# Minibinder design against a GNAT family N-acetyltransferase

The target is a GNAT family N-acetyltransferase from Microbacteriaceae.

Target sequence: MPASYLNGLDVAARSEQWHGTLTSSSAAPPFVALDGDRIVGFALARTARDEDPPRDFQLYAINVVASAHGTGAGQALFDATVGDAPAYLWAADNNPRAEAFYRRNGFARDGGVERQMYQGAEMVTVRMVR

Starting binder: QRRIRLEPLRSPRRMRQLMEALIEQYEKFKKETDDEDLVEIYLAALQLFLNAGGAFFKFPFGPLPGFFLFNFSYVLFN

Predicted complex (target, then binder):
Amino acid sequence: MPASYLNGLDVAARSEQWHGTLTSSSAAPPFVALDGDRIVGFALARTARDEDPPRDFQLYAINVVASAHGTGAGQALFDATVGDAPAYLWAADNNPRAEAFYRRNGFARDGGVERQMYQGAEMVTVRMVR
Amino acid sequence: QRRIRLEPLRSPRRMRQLMEALIEQYEKFKKETDDEDLVEIYLAALQLFLNAGGAFFKFPFGPLPGFFLFNFSYVLFN
Repeated sequence: MPASYLNGLDVAARSEQWHGTLTSSSAAPPFVALDGDRIVGFALARTARDEDPPRDFQLYAINVVASAHGTGAGQALFDATVGDAPAYLWAADNNPRAEAFYRRNGFARDGGVERQMYQGAEMVTVRMVR
Repeated sequence: QRRIRLEPLRSPRRMRQLMEALIEQYEKFKKETDDEDLVEIYLAALQLFLNAGGAFFKFPFGPLPGFFLFNFSYVLFN
């Protein structure tokens, strides 16, 4: 059942929907990292939407494909989106590579924890703040 | 030689490329991974991101960004 969502997904329609949202907003855009014309990563940071957030600014997403690890792409994406701003994020509790990256950028766990069931699997995230 | 460049995501062409790249990474991960629970988690996170278009930051896990990005990159290529 979950795989059928991707098979029915209209990439063109979703791309236009995202583009309309991004171009109609004065908020900072996401950034992509490129190797030639190929996307190898992206990041998004914007105003927090959690109730009672520890900071006004949140890193929502940062992704770099494994083939681009060690190239500086993740740091460049972080610098272009969060930079020196105070911020927070939710990190998986079992991803030491990601947590090491956040700690190098001044984040630390603040005790926030969320547990969610997602299609029969448990996902645990911990809040990290700078 | 500088191989990595940054670009703000402002065009439908780039947004389509990003979505296609994420779907491609999921298909590779599904093909190469025997852990069905991880496949379901990745699919769920990918669907949330793709469906968040006009409803920016509508994730059922609350904010997911750290998990989605480094967990899926780590899992896909390790």

All structures and outcomes here are computational predictions, and none has been tested by experiment.

## Step 1: R16→P + L18→M + F57→I + L64→Q

Binder R16 touches target A12 and S15, L18 lies against target I39 and F42, and F57 meets target R46. Binder L64 has no stable partner.

Applied to the starting design, these replacements are predicted to disfavor binding, so it remains the running best. The variant has no reliable placement. Proline may disrupt the first helix, though its effect is not isolated.

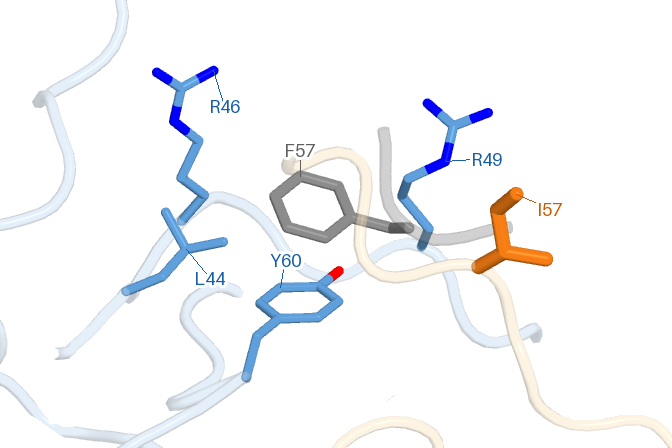
F57→I overlaid on the earlier pose near target L44, R46, R49 and Y60, with the old side chain gray, the new one orange and target residues blue. These views use one predicted model apiece and draw its polar contacts as dashes; a bond that most other predictions lack is treated as absent in the text.

## Step 2: F57→L + P65→G + L69→D + F77→Y

Binder F57 rests on target R46 and P65 on target Y60, while L69 and F77 make no steady contact.

This variant is predicted to bind about as tightly as the running best and is not kept. L57 reaches target W18, L44 and Y60, and its backbone hydrogen-bonds to target R49. The other new residues only graze the target. Binder N51 loses its hydrogen bond to target R14, so gains and losses may cancel.

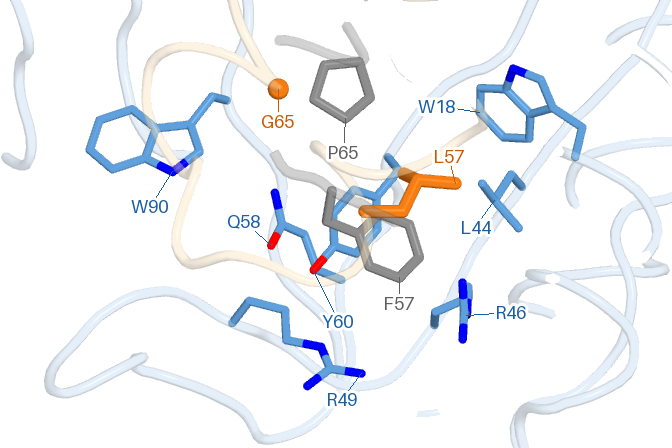
F57→L and P65→G among target W18, L44, R46, R49 and Y60.

## Step 3: A44→R + A52→I

Binder A44 sits against target Y118, and A52 brushes target W18.

Carrying both replacements, the binder is expected to attach with about equal firmness, and the running best stands. It repositions, with R44 touching target Y118 and Q119 and I52 finding no partner. Position 44 seems to have room for a long polar side chain.

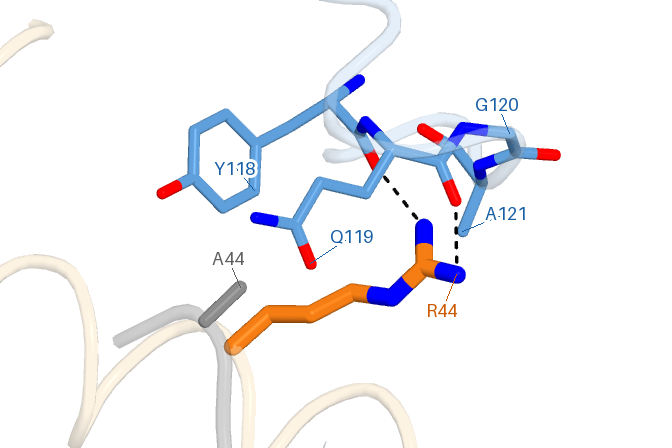
A44→R beside target Y118 and Q119.

## Step 4: L18→A + Q25→V + K30→S + Q47→R

Binder L18 covers target I39 and F42, Q25 meets target V65, K30 grazes target A3, and Q47 lies on target Y5.

With these replacements, the modelled interaction is undermined, and they are dropped. V25 keeps its partner, S30 has none, and R47 adds a hydrogen bond to the backbone of target Y5. In the shifted complex, binder A18, L22 and F49 all lose target F42. Uncovering that hydrophobic ring is a plausible cost.

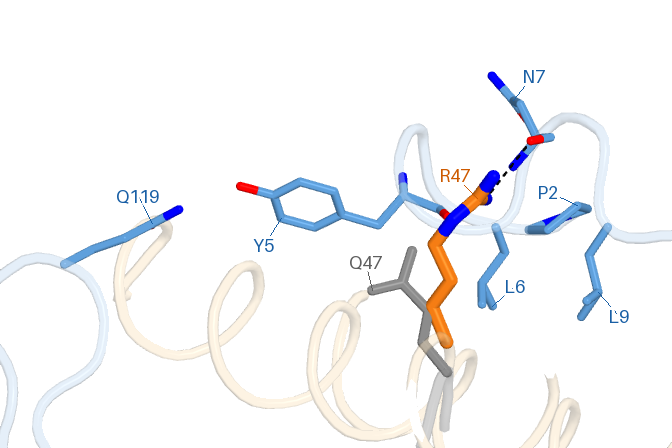
Q47→R near target Y5, L6 and L9.

## Step 5: L9→N + A44→V

Binder L9 nestles among target L22, P30 and V32, with a backbone hydrogen bond to P30. Binder A44 touches target Y118.

The variant is predicted to associate less readily than the running best and is discarded. No dependable pose emerges. Polar asparagine probably suits the nonpolar patch poorly, although V44 may contribute.

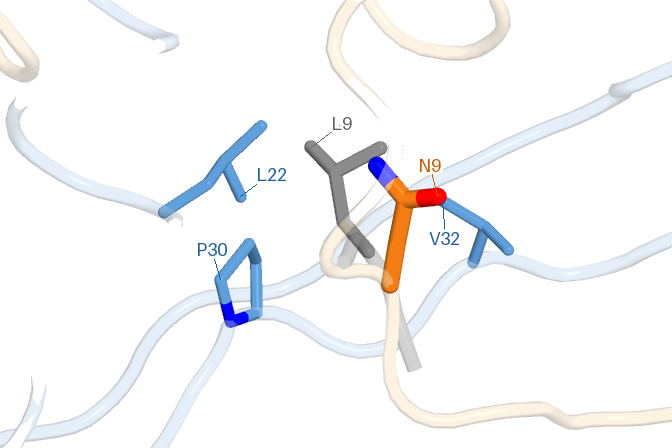
L9→N with target L22, P30 and V32.

## Step 6: L50→V + L64→Y

Binder L50 contacts target L9, while binder L64 has no lasting contact.

Applied to the running best, the pair is predicted to be binding-neutral and is not adopted. V50 still touches target L9 and adds a backbone hydrogen bond to target W18, while Y64 remains unengaged. A smaller hydrophobic residue appears sufficient at position 50.

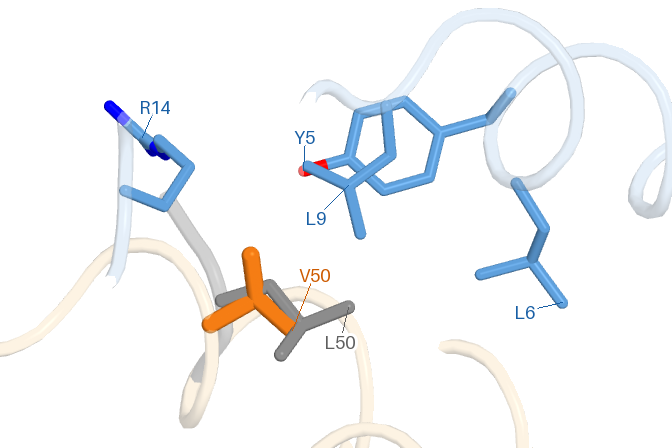
L50→V near target Y5, L6, L9 and R14.

## Step 7: I4→V + S11→Y + R14→A + L43→W

Binder I4 touches target D35 and A73, and S11 skims target H19. Binder R14 lies on target L34 and forms a salt bridge with target D37, while L43 meets target P2 and L6.

This variant is predicted to bind far less tightly than the running best and is rejected. Its position on the target is uncertain. Alanine cannot form the salt bridge, and tyrosine or tryptophan may crowd the interface, but these effects cannot be separated.

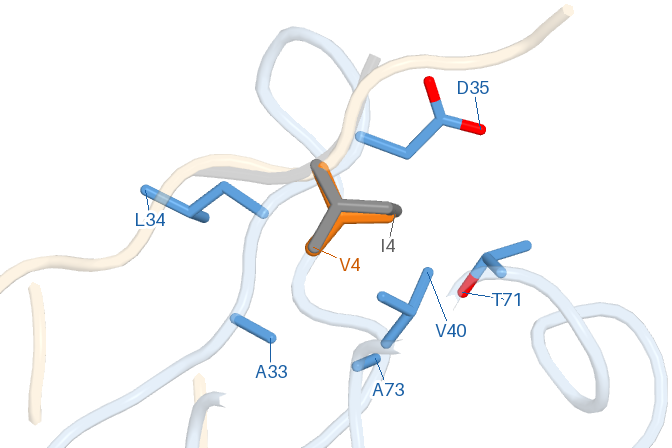
I4→V near target A33, D35, T71 and A73.

## Step 8: E7→I + R10→M + Q47→L

Binder E7 pairs its backbone with target V32 and touches target L34. The backbone of binder R10 hydrogen-bonds to target H19, and Q47 rests on target Y5.

Carrying these replacements, the binder is expected to attach less firmly, so they are dropped. I7 keeps the pairing and adds side-chain contact with target V32, and L47 also reaches target L6. However, M10 only grazes target H19, and binder R14 loses target L34 and D37. The added hydrophobic contact apparently does not compensate.

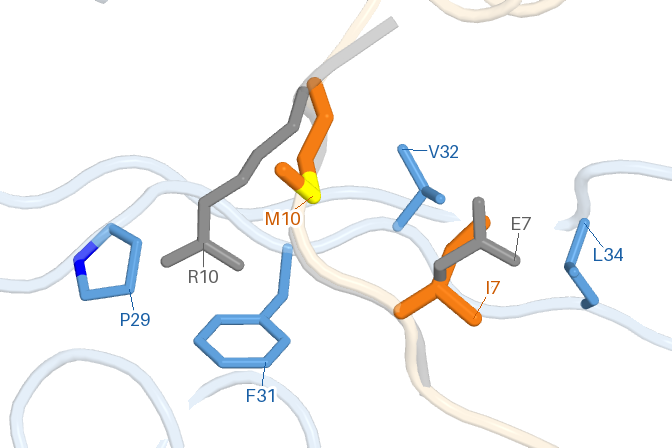
E7→I and R10→M near target P29, F31, V32 and L34.

## Step 9: L9→I + L46→F + S73→A

Binder L9 occupies the patch of target L22, P30 and V32. Binder L46 touches target L6, and S73 has no steady partner.

The modelled interaction is essentially undisturbed, and the running best stays. The binder moves, but I9 holds target P30 and V32, while F46 and A73 lack stable contacts. Isoleucine seems to preserve the character needed at position 9. The salt bridge from binder R14 to target D37 also disappears here, suggesting that its loss alone does not explain step 8.

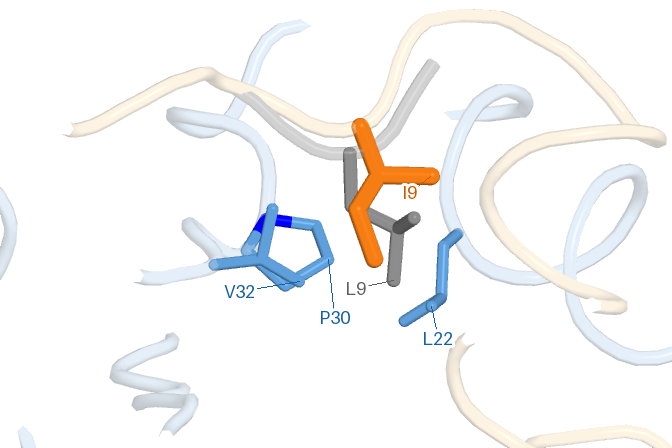
L9→I with target L22, P30 and V32.

## Step 10: M19→Q + F49→Y + L64→F

Binder M19 lies across target R14, S15 and W18, and F49 touches target W18 and F42. Binder L64 is unengaged.

The variant is predicted to associate less readily and is set aside. In an altered pose, Q19 only hydrogen-bonds to target S15, Y49 keeps its partners, and F64 finds none. Trading methionine's nonpolar contact for a polar bond may be unfavorable, as may adding a hydroxyl beside the aromatic rings.

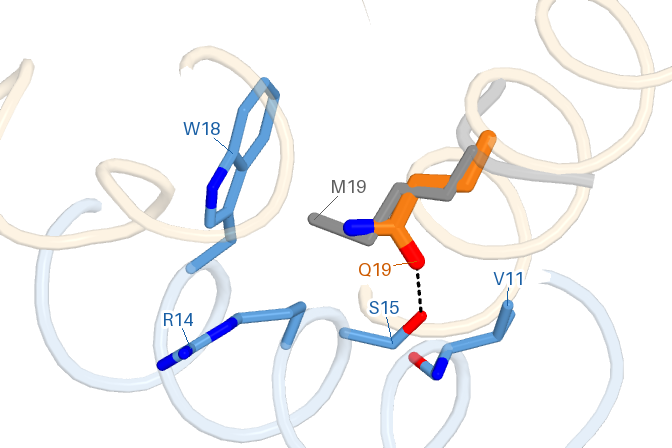
M19→Q near target V11, R14, S15 and W18.

## Step 11: R5→K + P12→L

Binder R5 pairs its backbone with target L34, leans on that residue and hydrogen-bonds to the backbone of target G36. Binder P12 touches target E16 and H19.

Applied to the running best, the pair is predicted to favor binding, and both replacements are carried forward. K5 retains only the backbone pairing. L12 spreads across target S15, E16 and H19, with a backbone hydrogen bond to H19. Leucine's broader coverage of this target helix is the likelier cause, though it is not tested alone.

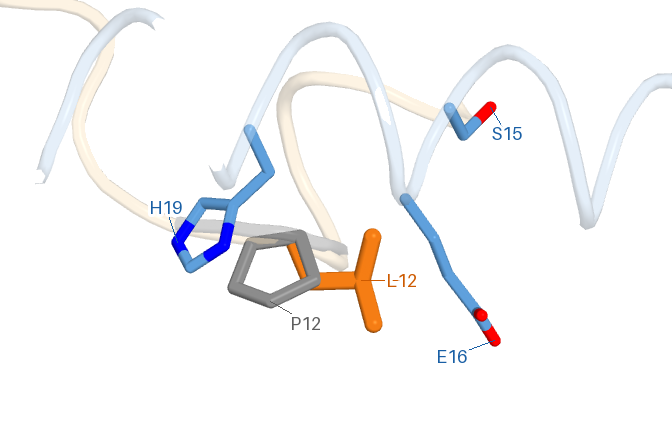
P12→L against target S15, E16 and H19.

## Step 12: A21→G + E24→K + Y74→V + F77→L

Binder A21 grazes target I39, E24 forms a salt bridge with target R38, and Y74 brushes target N94. Binder F77 touches target A98 and makes a backbone hydrogen bond to target H69.

This variant is predicted to bind about as tightly as the running best and is not retained. The binder resettles: G21 and K24 have no partners, V74 meets target V64 and H69, and L77 skims target N63. The salt bridge to R38 appears dispensable.

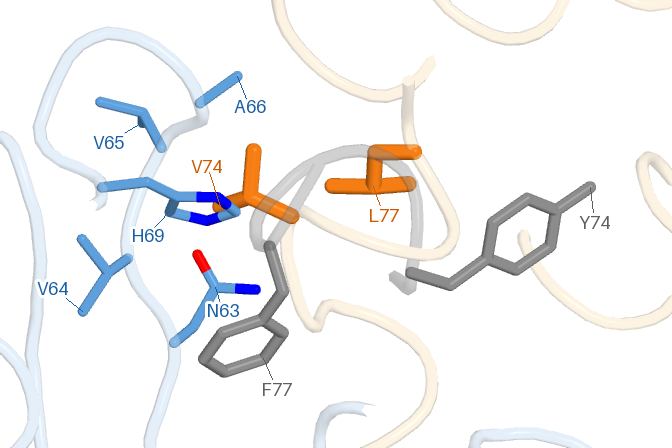
Y74→V and F77→L near target N63, V64 and H69, with the old binder overlaid on the new pose.

## Step 13: K5→D + E7→D + L9→M + F67→G

The backbones of binder K5, E7 and L9 pair with target L34, V32 and P30, respectively. Binder F67 has no steady contact.

Carrying these replacements, the binder is expected to attach less firmly, and none is kept. The pairing survives and G67 stays unengaged, but the binder shifts, losing the salt bridge from its R13 to target D37 and its contacts from A44 to target Y118 and F49 to target F42. Aspartate forms strands poorly and may be repelled by nearby target D35 and D37.

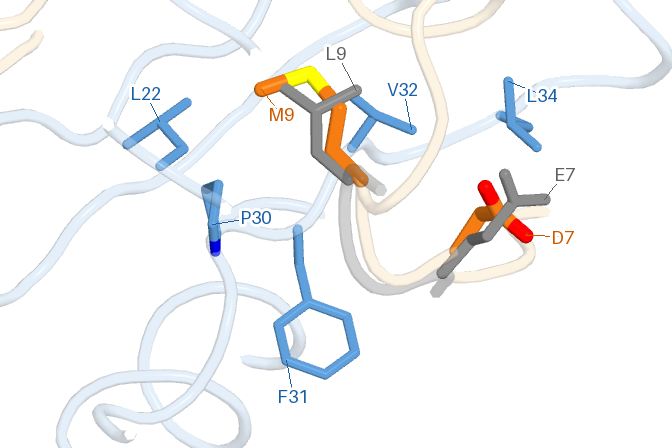
L9→M and E7→D along target P30, F31, V32 and L34.

## Step 14: R10→K + F57→A + P65→I + N71→S

Binder R10 makes a backbone hydrogen bond to target H19, and F57 touches target R46. Binder P65 lightly meets target W90 and T125, as N71 does target A92 and N95.

The modelled interaction is largely undisturbed, leaving the running best unchanged. K10 keeps the hydrogen bond and adds target P29, A57 touches target R49, I65 touches target Y60, and S71 has no partner. Position 57 does not seem to require a ring.

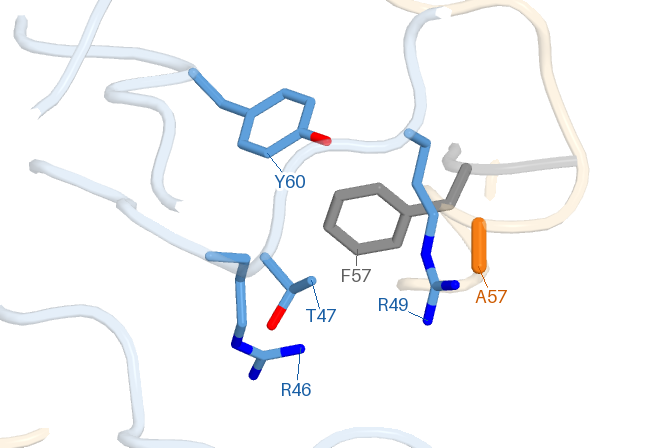
F57→A near target R46, R49 and Y60.

## Step 15: L6→I + K58→T + G66→Q

Binder L6 contacts target A33, A76 and L77. Binder K58 has no stable partner, and G66 skirts target Y60 and W90.

The variant is predicted to associate more readily and becomes the running best. I6 extends its contacts to target F31 and A80, T58 meets target T21, and Q66 hydrogen-bonds to the backbone of target Y60. Isoleucine favors strands and may fill the hydrophobic pocket better, but any of the replacements could contribute.

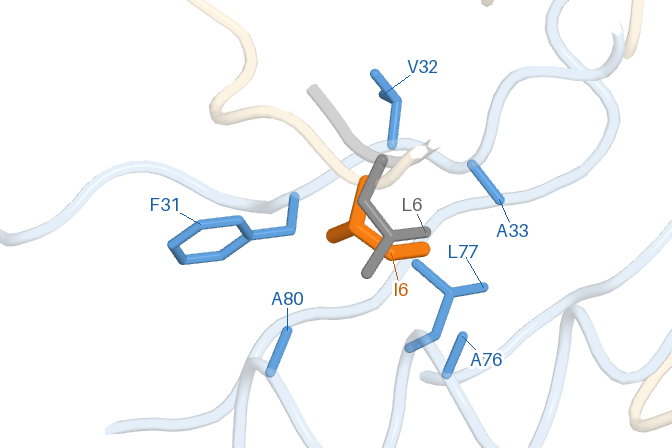
L6→I among target F31, A33, A76, L77 and A80.

## Step 16: A21→L + A44→E + N71→F + V75→F

Binder A21 grazes target I39, and A44 rests on target Y118. Binder N71 loosely borders target I62, A92, N95, A98 and Y102, while V75 is unengaged.

Applied to the running best, the set is predicted to favor binding and is carried forward. In an adjusted pose, L21 bridges target I39 and V65, and E44 hydrogen-bonds to target Y118 and Q119. Both plausibly help by reaching farther than alanine. Neither phenylalanine makes steady target contact, so their role is unexplained.

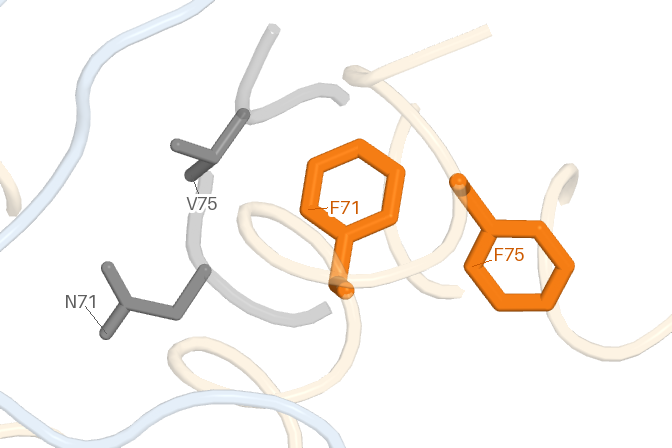
N71→F and V75→F, with the old binder overlaid on the new pose and no target residue close enough to draw.

## Step 17: Q17→Y + G53→W + P60→E + S73→D

Binder Q17 touches target I39 and hydrogen-bonds to the backbone of target D37. Binder G53 makes a backbone hydrogen bond to target T21, P60 brushes target R49, and S73 engages target A91, A92 and N95.

This variant is predicted to bind less tightly than the running best and is dropped. D73 adds hydrogen bonds to target N95 and Y102, W53 meets target W18, and E60 skims target T21. However, Y17 and W53 lose their predecessors' hydrogen bonds, binder R13 loses target D37, and binder F49 loses target W18. These losses probably outweigh the gains.

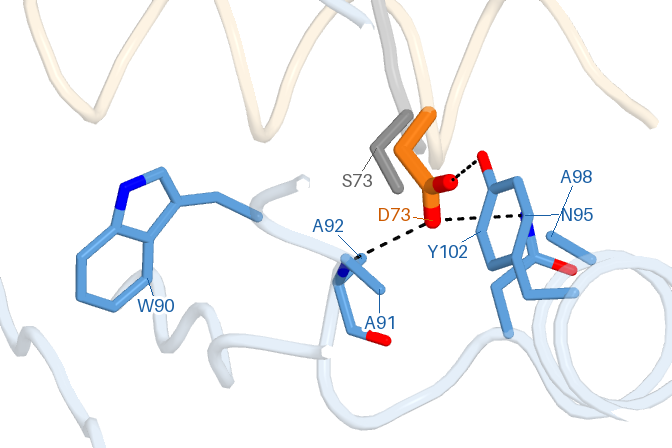
S73→D near target A91, A92, N95 and Y102.

## What the predictions favor

The overall best design comes from step 16 and carries R5→K + L6→I + P12→L + A21→L + A44→E + K58→T + G66→Q + N71→F + V75→F. It is predicted to bind far better than the starting design, with a confidently modelled interface.

Final binder: QRRIKIEPLRSLRRMRQLMELLIEQYEKFKKETDDEDLVEIYLEALQLFLNAGGAFFTFPFGPLPQFFLFFFSYFLFN

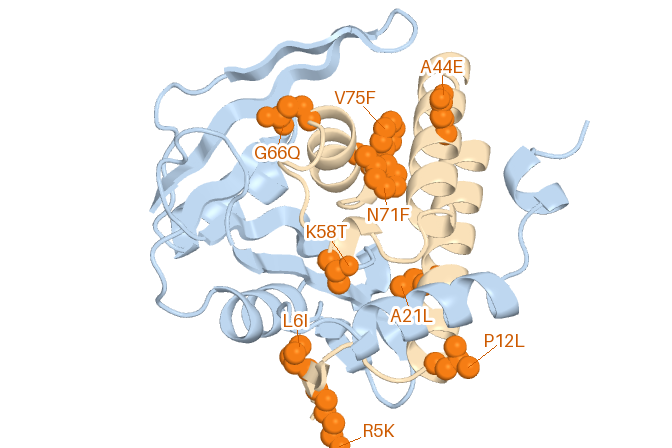
The final complex, with the target pale blue, the binder pale orange and side chains that differ from the start as orange spheres.

The predictions favor a binder whose residues 5, 7 and 9 pair through the backbone with target L34, V32 and P30. Isoleucine at binder position 6 suits the pocket of target F31, A33, A76, L77 and A80, and leucine or isoleucine suits position 9.

On the binder's first helix, they favor nonpolar side chains: L12, M15 and M19 against the target helix around S15, W18 and H19, and L18 and L21 over target I39, F42 and V65. Binder R13, R14 and Q17 supply charged and polar partners for target D37. Farther along, glutamate at binder position 44 suits target Y118 and Q119, and binder residues 66 to 77 lie across target Y60, W90, A92 and their neighbors.

Changes best avoided include polar residues at binder positions 9 and 19, aspartate in the pairing strand, proline within the first helix, a small side chain at 18, and removal of the partners of target D37. Each appears only alongside other replacements, so these cautions remain inferences.